A surface that mixes oily side chains with polar groups poses a double problem: a binder has to cover the former closely while replacing the hydrogen bonds that the latter made with water. The target here, an SCP2 domain-containing protein from Pentapetalae (possibly one domain of it), presented such a surface to a nanobody. All structures and binding outcomes were computed, and none was measured at the bench.

Target sequence: MAENSTTQLKSDAIFDQMKLHLSTDDSKELIKKIGLVYQINIVPKKIRFSEKVYVVDLKKGKTKEGSYEDGKPDATFLFTDADFVKIATEKMNP

Starting nanobody: EVQLVESGGGVVQPGRSLRLSCAASGFTFSTYIMHWVRQAPGKGLEWIGNIFLGGLTQYNPSLKSLVTISRDDSTNTLYLQMNSLRAEDTAIYYCARNNLFLFFAGDRYAYDSWGKGTLVTVSS

Backbone model:
Amino acid sequence: MAENSTTQLKSDAIFDQMKLHLSTDDSKELIKKIGLVYQINIVPKKIRFSEKVYVVDLKKGKTKEGSYEDGKPDATFLFTDADFVKIATEKMNP
Amino acid sequence: EVQLVESGGGVVQPGRSLRLSCAASGFTFSTYIMHWVRQAPGKGLEWIGNIFLGGLTQYNPSLKSLVTISRDDSTNTLYLQMNSLRAEDTAIYYCARNNLFLFFAGDRYAYDSWGKGTLVTVSS
Repeated sequence: MAENSTTQLKSDAIFDQMKLHLSTDDSKELIKKIGLVYQINIVPKKIRFSEKVYVVDLKKGKTKEGSYEDGKPDATFLFTDADFVKIATEKMNP
Repeated sequence: EVQLVESGGGVVQPGRSLRLSCAASGFTFSTYIMHWVRQAPGKGLEWIGNIFLGGLTQYNPSLKSLVTISRDDSTNTLYLQMNSLRAEDTAIYYCARNNLFLFFAGDRYAYDSWGKGTLVTVSS
């Protein structure tokens, strides 16, 4: 349950799958074509919990929990947990 | 090459159950979120639900009591169990592979592959 943070989000599973896919050949062409660094801030449902921050670095093919420390990310997003899962898995029209 | 082949559709009476299958090949099935989506005649696509690696599922709230999604990673097969079928469940049913990076590419849907579909007709 508290394996890698004090808050467990449904978005955590999304980022875990991104990590797996960055290590395989299945998405390398798409990842290379995109080639940008994203910071994604996930706001938890309960106001007493801090947001989680993830970096998806498609230049280096890596993800991590925490803010981007090697300069400015190419984009920064803020989502609720539910909205990010929805966008990542069924394309919610903004 | 990625292939998804749906099967198990057909004509079924209202109130009956039906199990659809989706045979996957050409990719590491076990590492992908997989979806079931349907399209009724004259309507847009309707998301039914998904299944994550490890078996976690999410469902369209309006369908949650009627459907169950499962996967068998040893046979690369995705399943949709539908119960208490109604005429409004008549649709072409598709399985689809989630690509988590399409969000960053700005694509319309989160799916990079889907099959030709299998037709389910609920008719008395």

Residues were numbered sequentially along each chain, without an antibody numbering scheme. Each step made one change to the running best.

Step 1 changed L to Q at position 53, in CDR2, and predicted affinity increased. The leucine had rested against target Q17, whereas the glutamine only grazed target Q17 and L20. Elsewhere, binder R97 formed a salt bridge with target D26. A polar amide may have suited this partly polar spot, although the benefit could have been indirect. Q53 was carried forward.

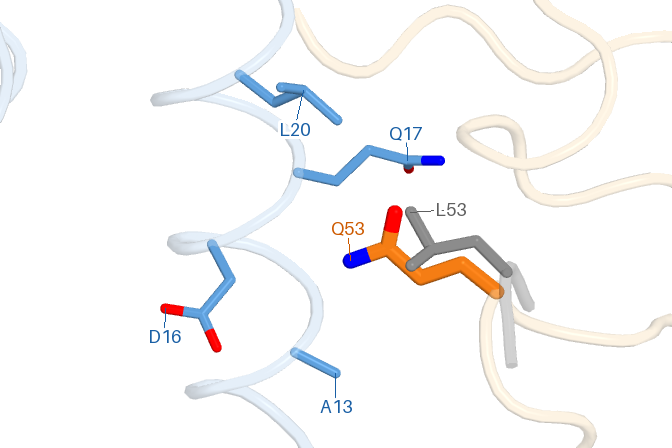
L to Q at position 53 beside target A13, D16, Q17 and L20, with the old side chain gray, the new one orange and target residues blue. Dashes in these pictures mark polar contacts in a single prediction; the discussion ignores those that don't recur across predictions.

Step 2 changed D to H at position 107, in CDR3, and the modelled interface improved. Neither residue touched the target steadily. Binder T28 gained hydrogen bonds to target D26 and binder W47 met target E90, while binder T31 and Y32 lost hydrogen bonds and the R97 salt bridge disappeared. Removing a negative charge may have shifted the loop, but these mixed exchanges gave no clear explanation. H107 was kept.

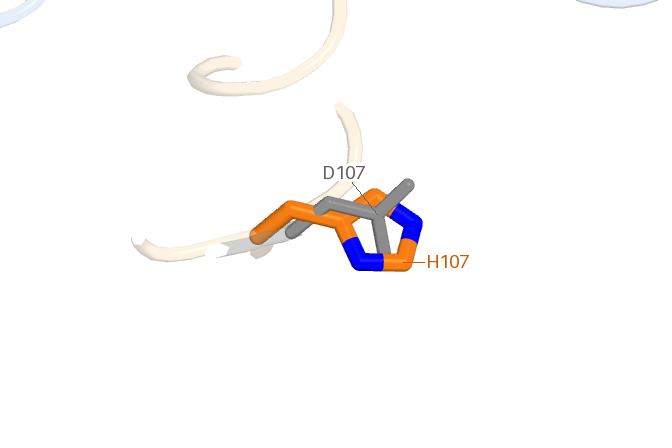
D to H at position 107, with no target residue near enough to be drawn.

With F to W at position 104, in CDR3, the step 3 variant was predicted to bind far worse. The phenylalanine had sat in a hydrophobic pocket formed by target M18, I34, Y38, I40, V56 and L58, its backbone hydrogen-bonded to Y38. Tryptophan reached target F77 but lost I34, V56, L58 and that bond. The larger ring system probably could not settle in the same way, and F104 stayed.

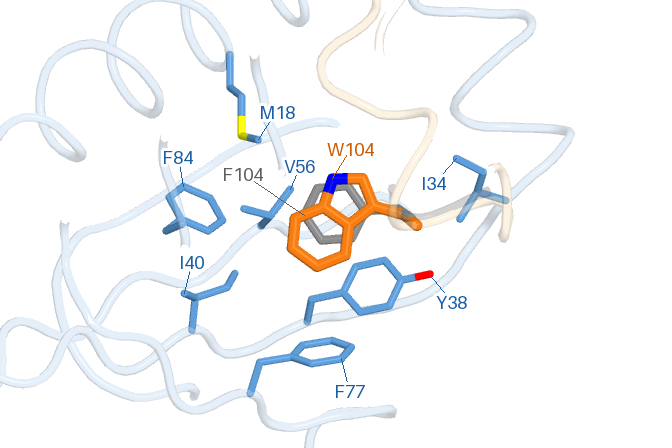
F to W at position 104 among target M18, I34, Y38, I40, V56, F77 and F84.

Step 4 changed L to W at position 56, in CDR2, and predicted affinity decreased. Leucine had only brushed target A13, while tryptophan lay against target K10. Binder N99 gained a hydrogen bond to target S27, but binder T28, W47 and Q53 lost interactions with target D26, M92 and L20, respectively. Accommodating the bulky ring apparently disturbed other parts of the interface, so the change was dropped.

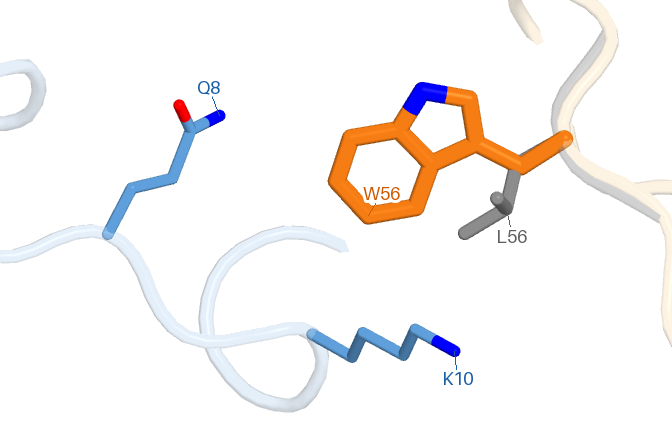
L to W at position 56 near target Q8 and K10, with the old binder laid onto the new pose.

After F to Y at position 101, the CDR3 change in step 5, the modelled interface deteriorated sharply. Phenylalanine had contacted target M18, H21, L22, S27, I31 and L58. Tyrosine exchanged S27 and I31 for target L30 and hydrogen-bonded to H21, while binder F104 lost target I34. The added hydroxyl may have been too bulky or too polar for this largely oily recess, even with a bonding partner. The running best stood.

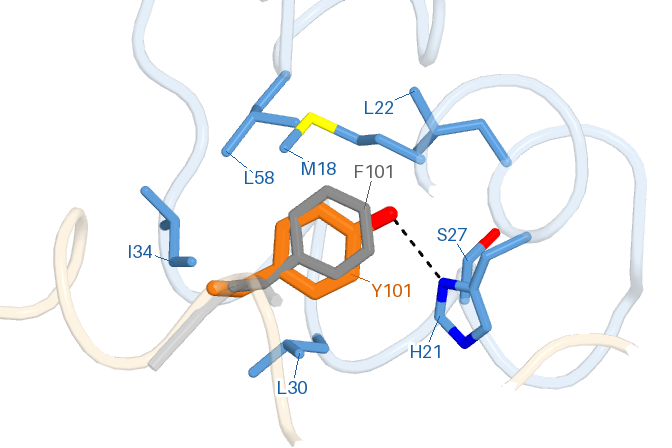
F to Y at position 101 among target M18, H21, L22, S27, L30, I34 and L58.

Step 6 changed F to L at position 101, and this variant was predicted to bind better. Leucine retained target H21, L22 and L58 and added L30, giving up M18, S27 and I31. Binder Y32 also regained its hydrogen bond to target D26. A smaller side chain that was still hydrophobic plausibly fitted more comfortably, despite its shorter reach. L101 joined Q53 and H107 in the running best.

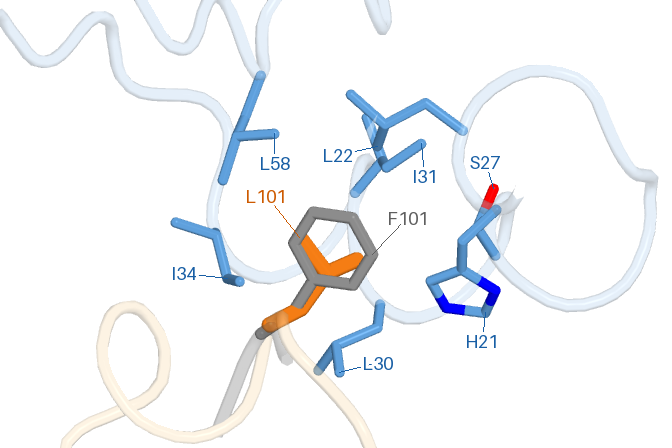
F to L at position 101 among target H21, L22, S27, L30, I31, I34 and L58.

In step 7, Y to R at position 111, in CDR3, left predicted affinity about the same. Tyrosine had hydrogen-bonded to the backbone of target T89 and leaned on target M92. Arginine instead formed hydrogen bonds with target E90, while binder V37 and Y109 lost M92 and binder A110 lost its backbone bond to target K91. Gains and losses seemed to cancel, and Y111 remained.

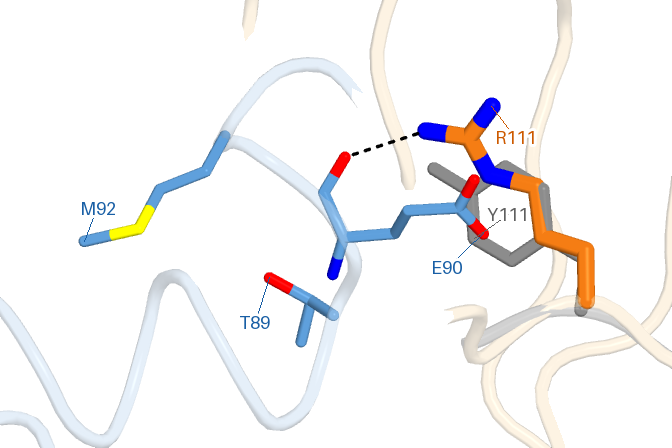
Y to R at position 111 beside target T89, E90 and M92.

Step 8 changed F to V at position 52, in CDR2, and the modelled interface deteriorated. The aromatic ring had covered target A13, I14 and Q17 along a helix, whereas valine scarcely reached A13 and Q17. Valine was probably too short to cover this face, and a new backbone hydrogen bond from binder S30 to target Q17 did not make up for it. F52 was retained.

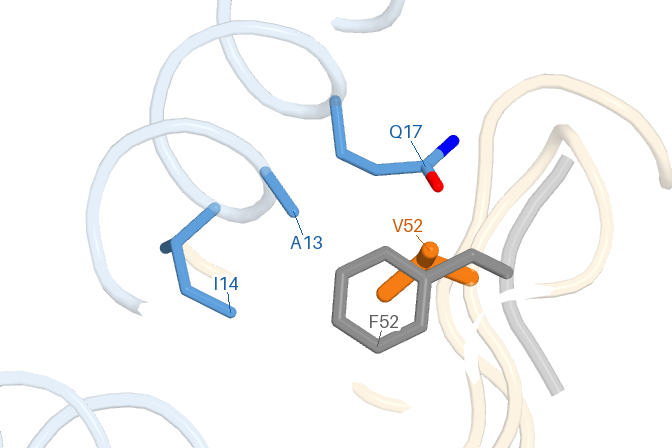
F to V at position 52 beside target A13, I14 and Q17.

With F to K at position 104 in step 9, predicted affinity decreased greatly. Lysine made only glancing contact with target Y38 and F77, forfeiting the pocket packing and the backbone hydrogen bond. Binder L101 also lost target L58, and binder F103 lost target F79. Burying a charge among nonpolar groups is costly, which likely kept lysine from filling the pocket. The change was discarded.

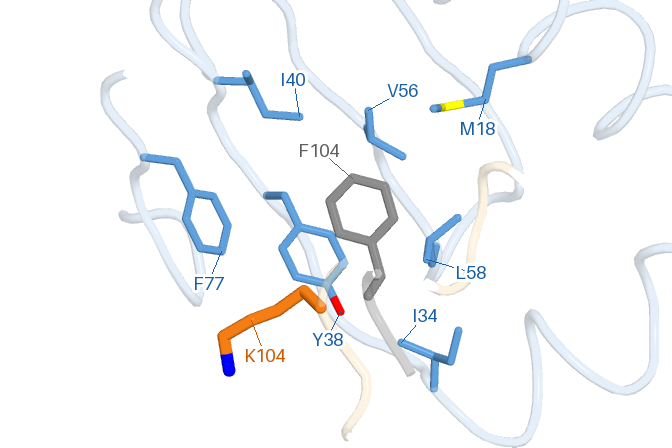
F to K at position 104 with target M18, I34, Y38, I40, V56, L58 and F77.

Step 10, N to D at position 98 in CDR3, gave a variant predicted to bind far worse. Asparagine had hydrogen-bonded to the backbone of target A88 and rested on target T89; aspartate hardly met either. The bond from binder H35 to the T89 backbone also vanished. An amide can donate a hydrogen bond to a backbone carbonyl and a carboxylate cannot, a likely reason why such similar shapes fared so differently. N98 stayed.

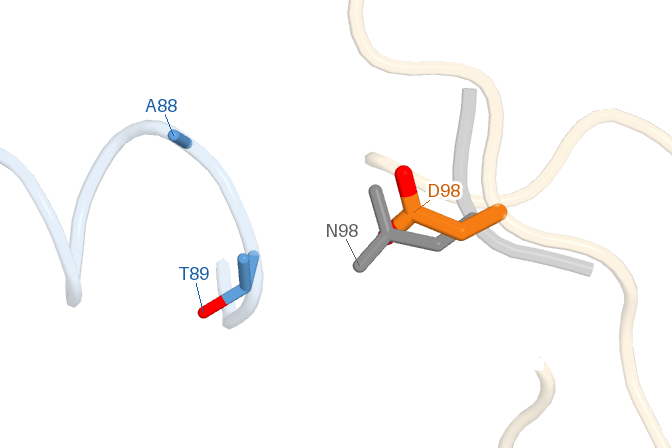
N to D at position 98 beside target A88 and T89.

Step 11 changed L to E at position 101, and the modelled interface deteriorated severely. Leucine had nestled among target H21, L22, L30 and L58. The glutamate variant could not be placed reliably on the target, so its contacts could not be interpreted. A charge was presumably unwelcome in this mostly hydrophobic setting, and L101 was kept.

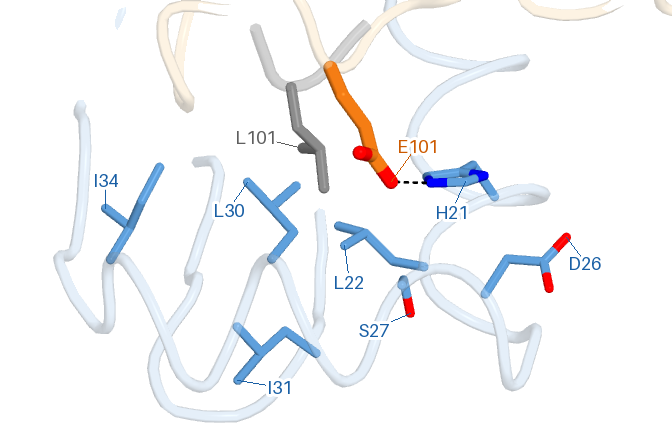
L to E at position 101 with target H21, L22, D26, S27, L30, I31 and I34.

Step 12 changed F to W at position 104, now with binder L101 in place, and predicted affinity decreased, though less steeply than in step 3. This time tryptophan held target I34, Y38, I40, V56 and L58 and added F77 and F84, but lost M18 and, again, the backbone bond to Y38. The smaller neighbor may have left it more room, yet wider contact did not amount to a better fit. F104 remained.

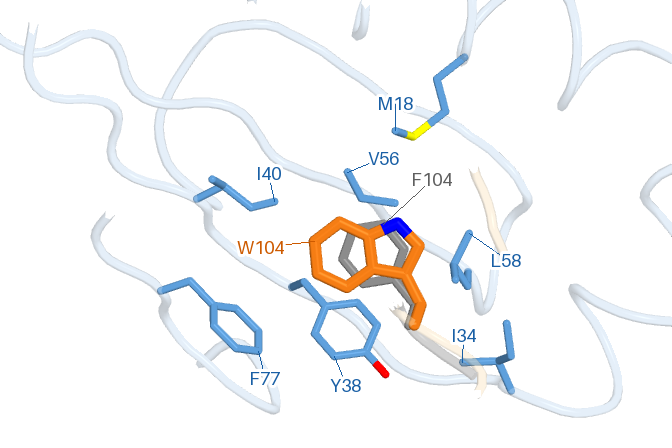
F to W at position 104 among target M18, I34, Y38, I40, V56, L58 and F77.

In step 13, N to Q at position 98 produced a design predicted to bind much worse. Glutamine preserved the hydrogen bond to the backbone of target A88 but no longer lay against target T89. Binder H35 lost its bond to T89, and binder A110 lost its hold on target T89 and K91. A donor alone was evidently insufficient: the extra methylene may have pushed neighboring groups out of alignment. The change was not kept.

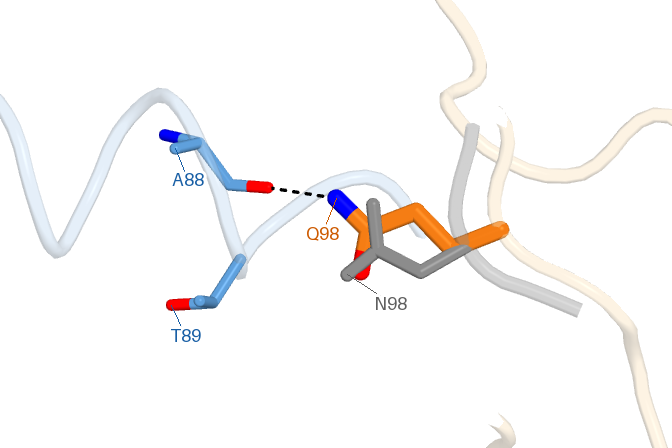
N to Q at position 98 beside target A88 and T89.

Step 14 changed T to K at position 28, in CDR1, and the modelled interface held about level. Threonine had bonded to target D26 through both backbone and side chain. Lysine kept the backbone bond and touched target T24, without forming a salt bridge to D26. The surviving bond, which needs no particular side chain, may explain the tolerance. T28 stayed.

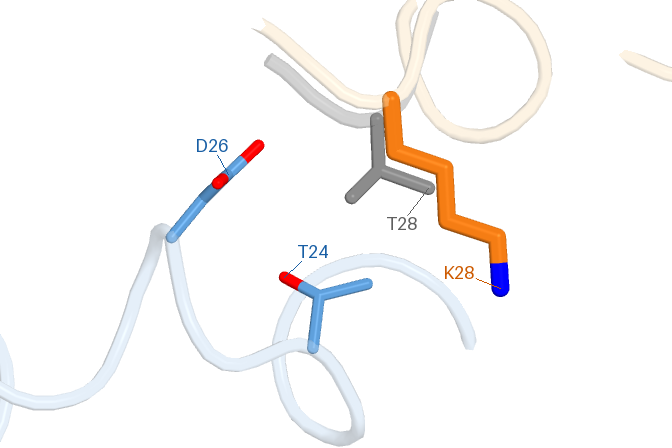
T to K at position 28 beside target T24 and D26.

After L to I at position 100, in CDR3, predicted affinity decreased in step 15. Both isomers contacted target I14, Q17 and M18, but only leucine also reached target A88. Isoleucine branches closer to the backbone, which probably made it less able to span these two parts of the target despite similar hydrophobicity. L100 was retained.

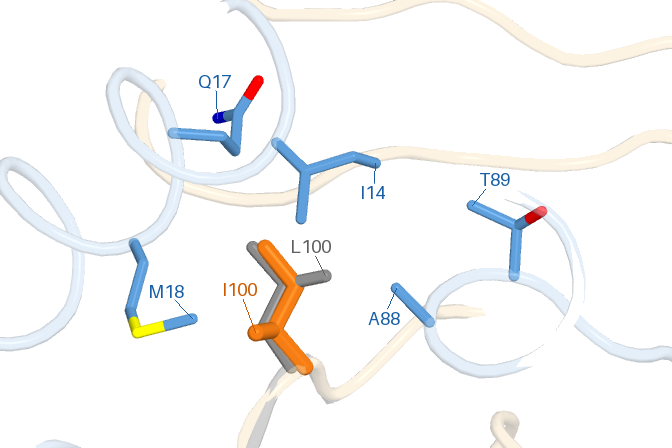
L to I at position 100 among target I14, Q17, M18, A88 and T89.

Step 16 changed F to W at position 103, in CDR3, and the variant was predicted to bind about equally well. Either ring lay against target F77, F79 and I87, although with tryptophan present binder F104 lost target I40. This patch seemed to have room for a larger aromatic without rewarding it, so F103 remained.

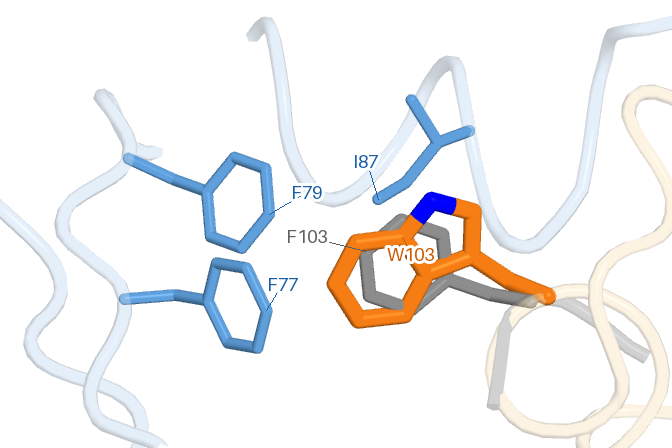
F to W at position 103 beside target F77, F79 and I87.

With N to S at position 50, the CDR2 change in step 17, the modelled interface deteriorated greatly. Asparagine had only skimmed target T89, while serine settled against it, as did binder W47 and F52. However, binder H35 and N98 lost their hydrogen bonds to the target backbone at T89 and A88, and binder L100 lost target I14. N50, which was kept, may have supported this polar network despite having little direct contact.

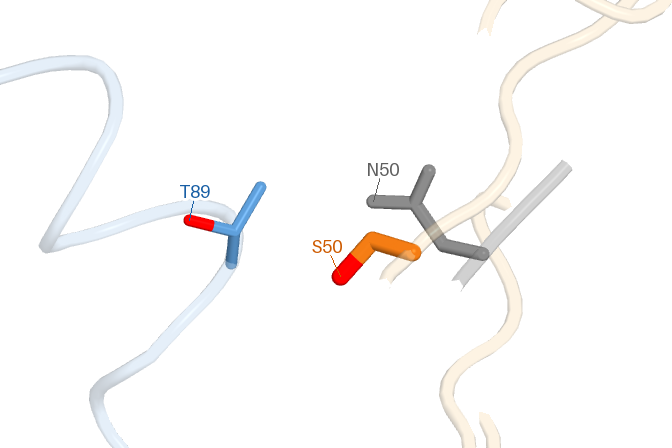
N to S at position 50 beside target T89.

Step 18 changed Y to D at position 109, in CDR3, with essentially no effect on predicted affinity. Tyrosine had stretched along target K91, M92 and N93, whereas aspartate touched only N93. The ring's contacts with this target loop apparently contributed little. The running best was unchanged.

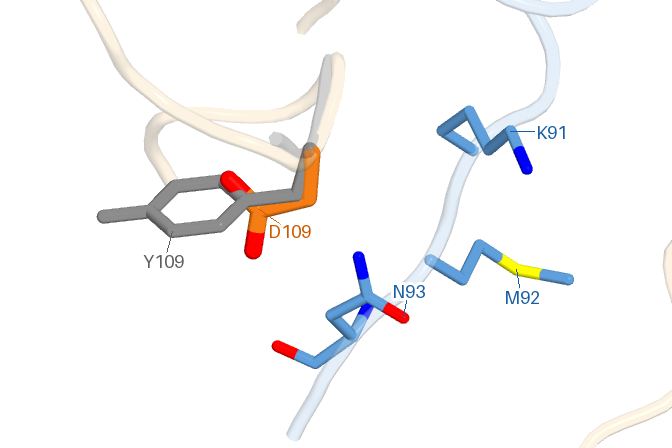
Y to D at position 109 beside target K91, M92 and N93.

In step 19, F to R at position 104 gave a variant predicted to bind far worse. Arginine contacted only target F77, abandoning the phenylalanine's pocket contacts and backbone bond. Binder L101 and A105 also lost target L58 and I34, respectively. As with lysine, a long charged side chain seemed a poor substitute for a nonpolar ring, and F104 stayed.

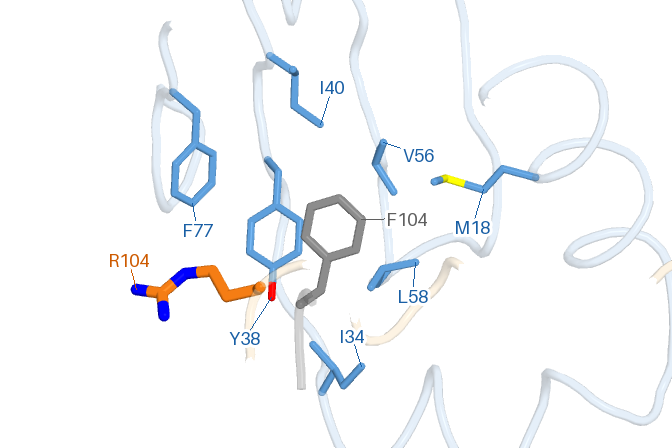
F to R at position 104 with target M18, I34, Y38, I40, V56, L58 and F77.

The best design overall was therefore that of step 6, combining L to Q at position 53, D to H at position 107 and F to L at position 101. It was predicted to bind far better than the start, with a confidently modelled interface.

Final nanobody: EVQLVESGGGVVQPGRSLRLSCAASGFTFSTYIMHWVRQAPGKGLEWIGNIFQGGLTQYNPSLKSLVTISRDDSTNTLYLQMNSLRAEDTAIYYCARNNLLLFFAGHRYAYDSWGKGTLVTVSS

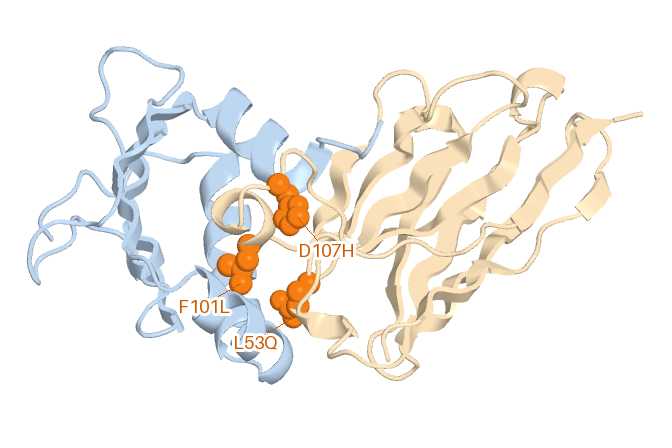
The whole final complex, with the target pale blue, the binder pale orange and the side chains that differ from the start as orange spheres.

Against this target, the predictions favored a CDR3 bearing hydrophobic side chains of closely matched size and shape. Binder L100 spanned target I14, Q17, M18 and A88, while leucine at 101 suited the recess by target L22 and L58. Phenylalanine at 104 filled the pocket around target Y38 and I40, and either F or W at 103 covered target F77, F79 and I87. In CDR2, the ring of F52 was preferred to a short valine.

Beside this oily core, the predictions favored hydrogen bonds from binder N98 and H35 to the target backbone at A88 and T89, with asparagine at binder position 50 as a likely support. Glutamine at 53 and histidine at 107 helped, perhaps indirectly, while positions 28, 109 and 111 each tolerated the charged residue tried. The predictions argued against charge at 101 or 104, tyrosine at 101, tryptophan at 56 or 104, isoleucine at 100, and even conservative replacements of the asparagines at 50 and 98.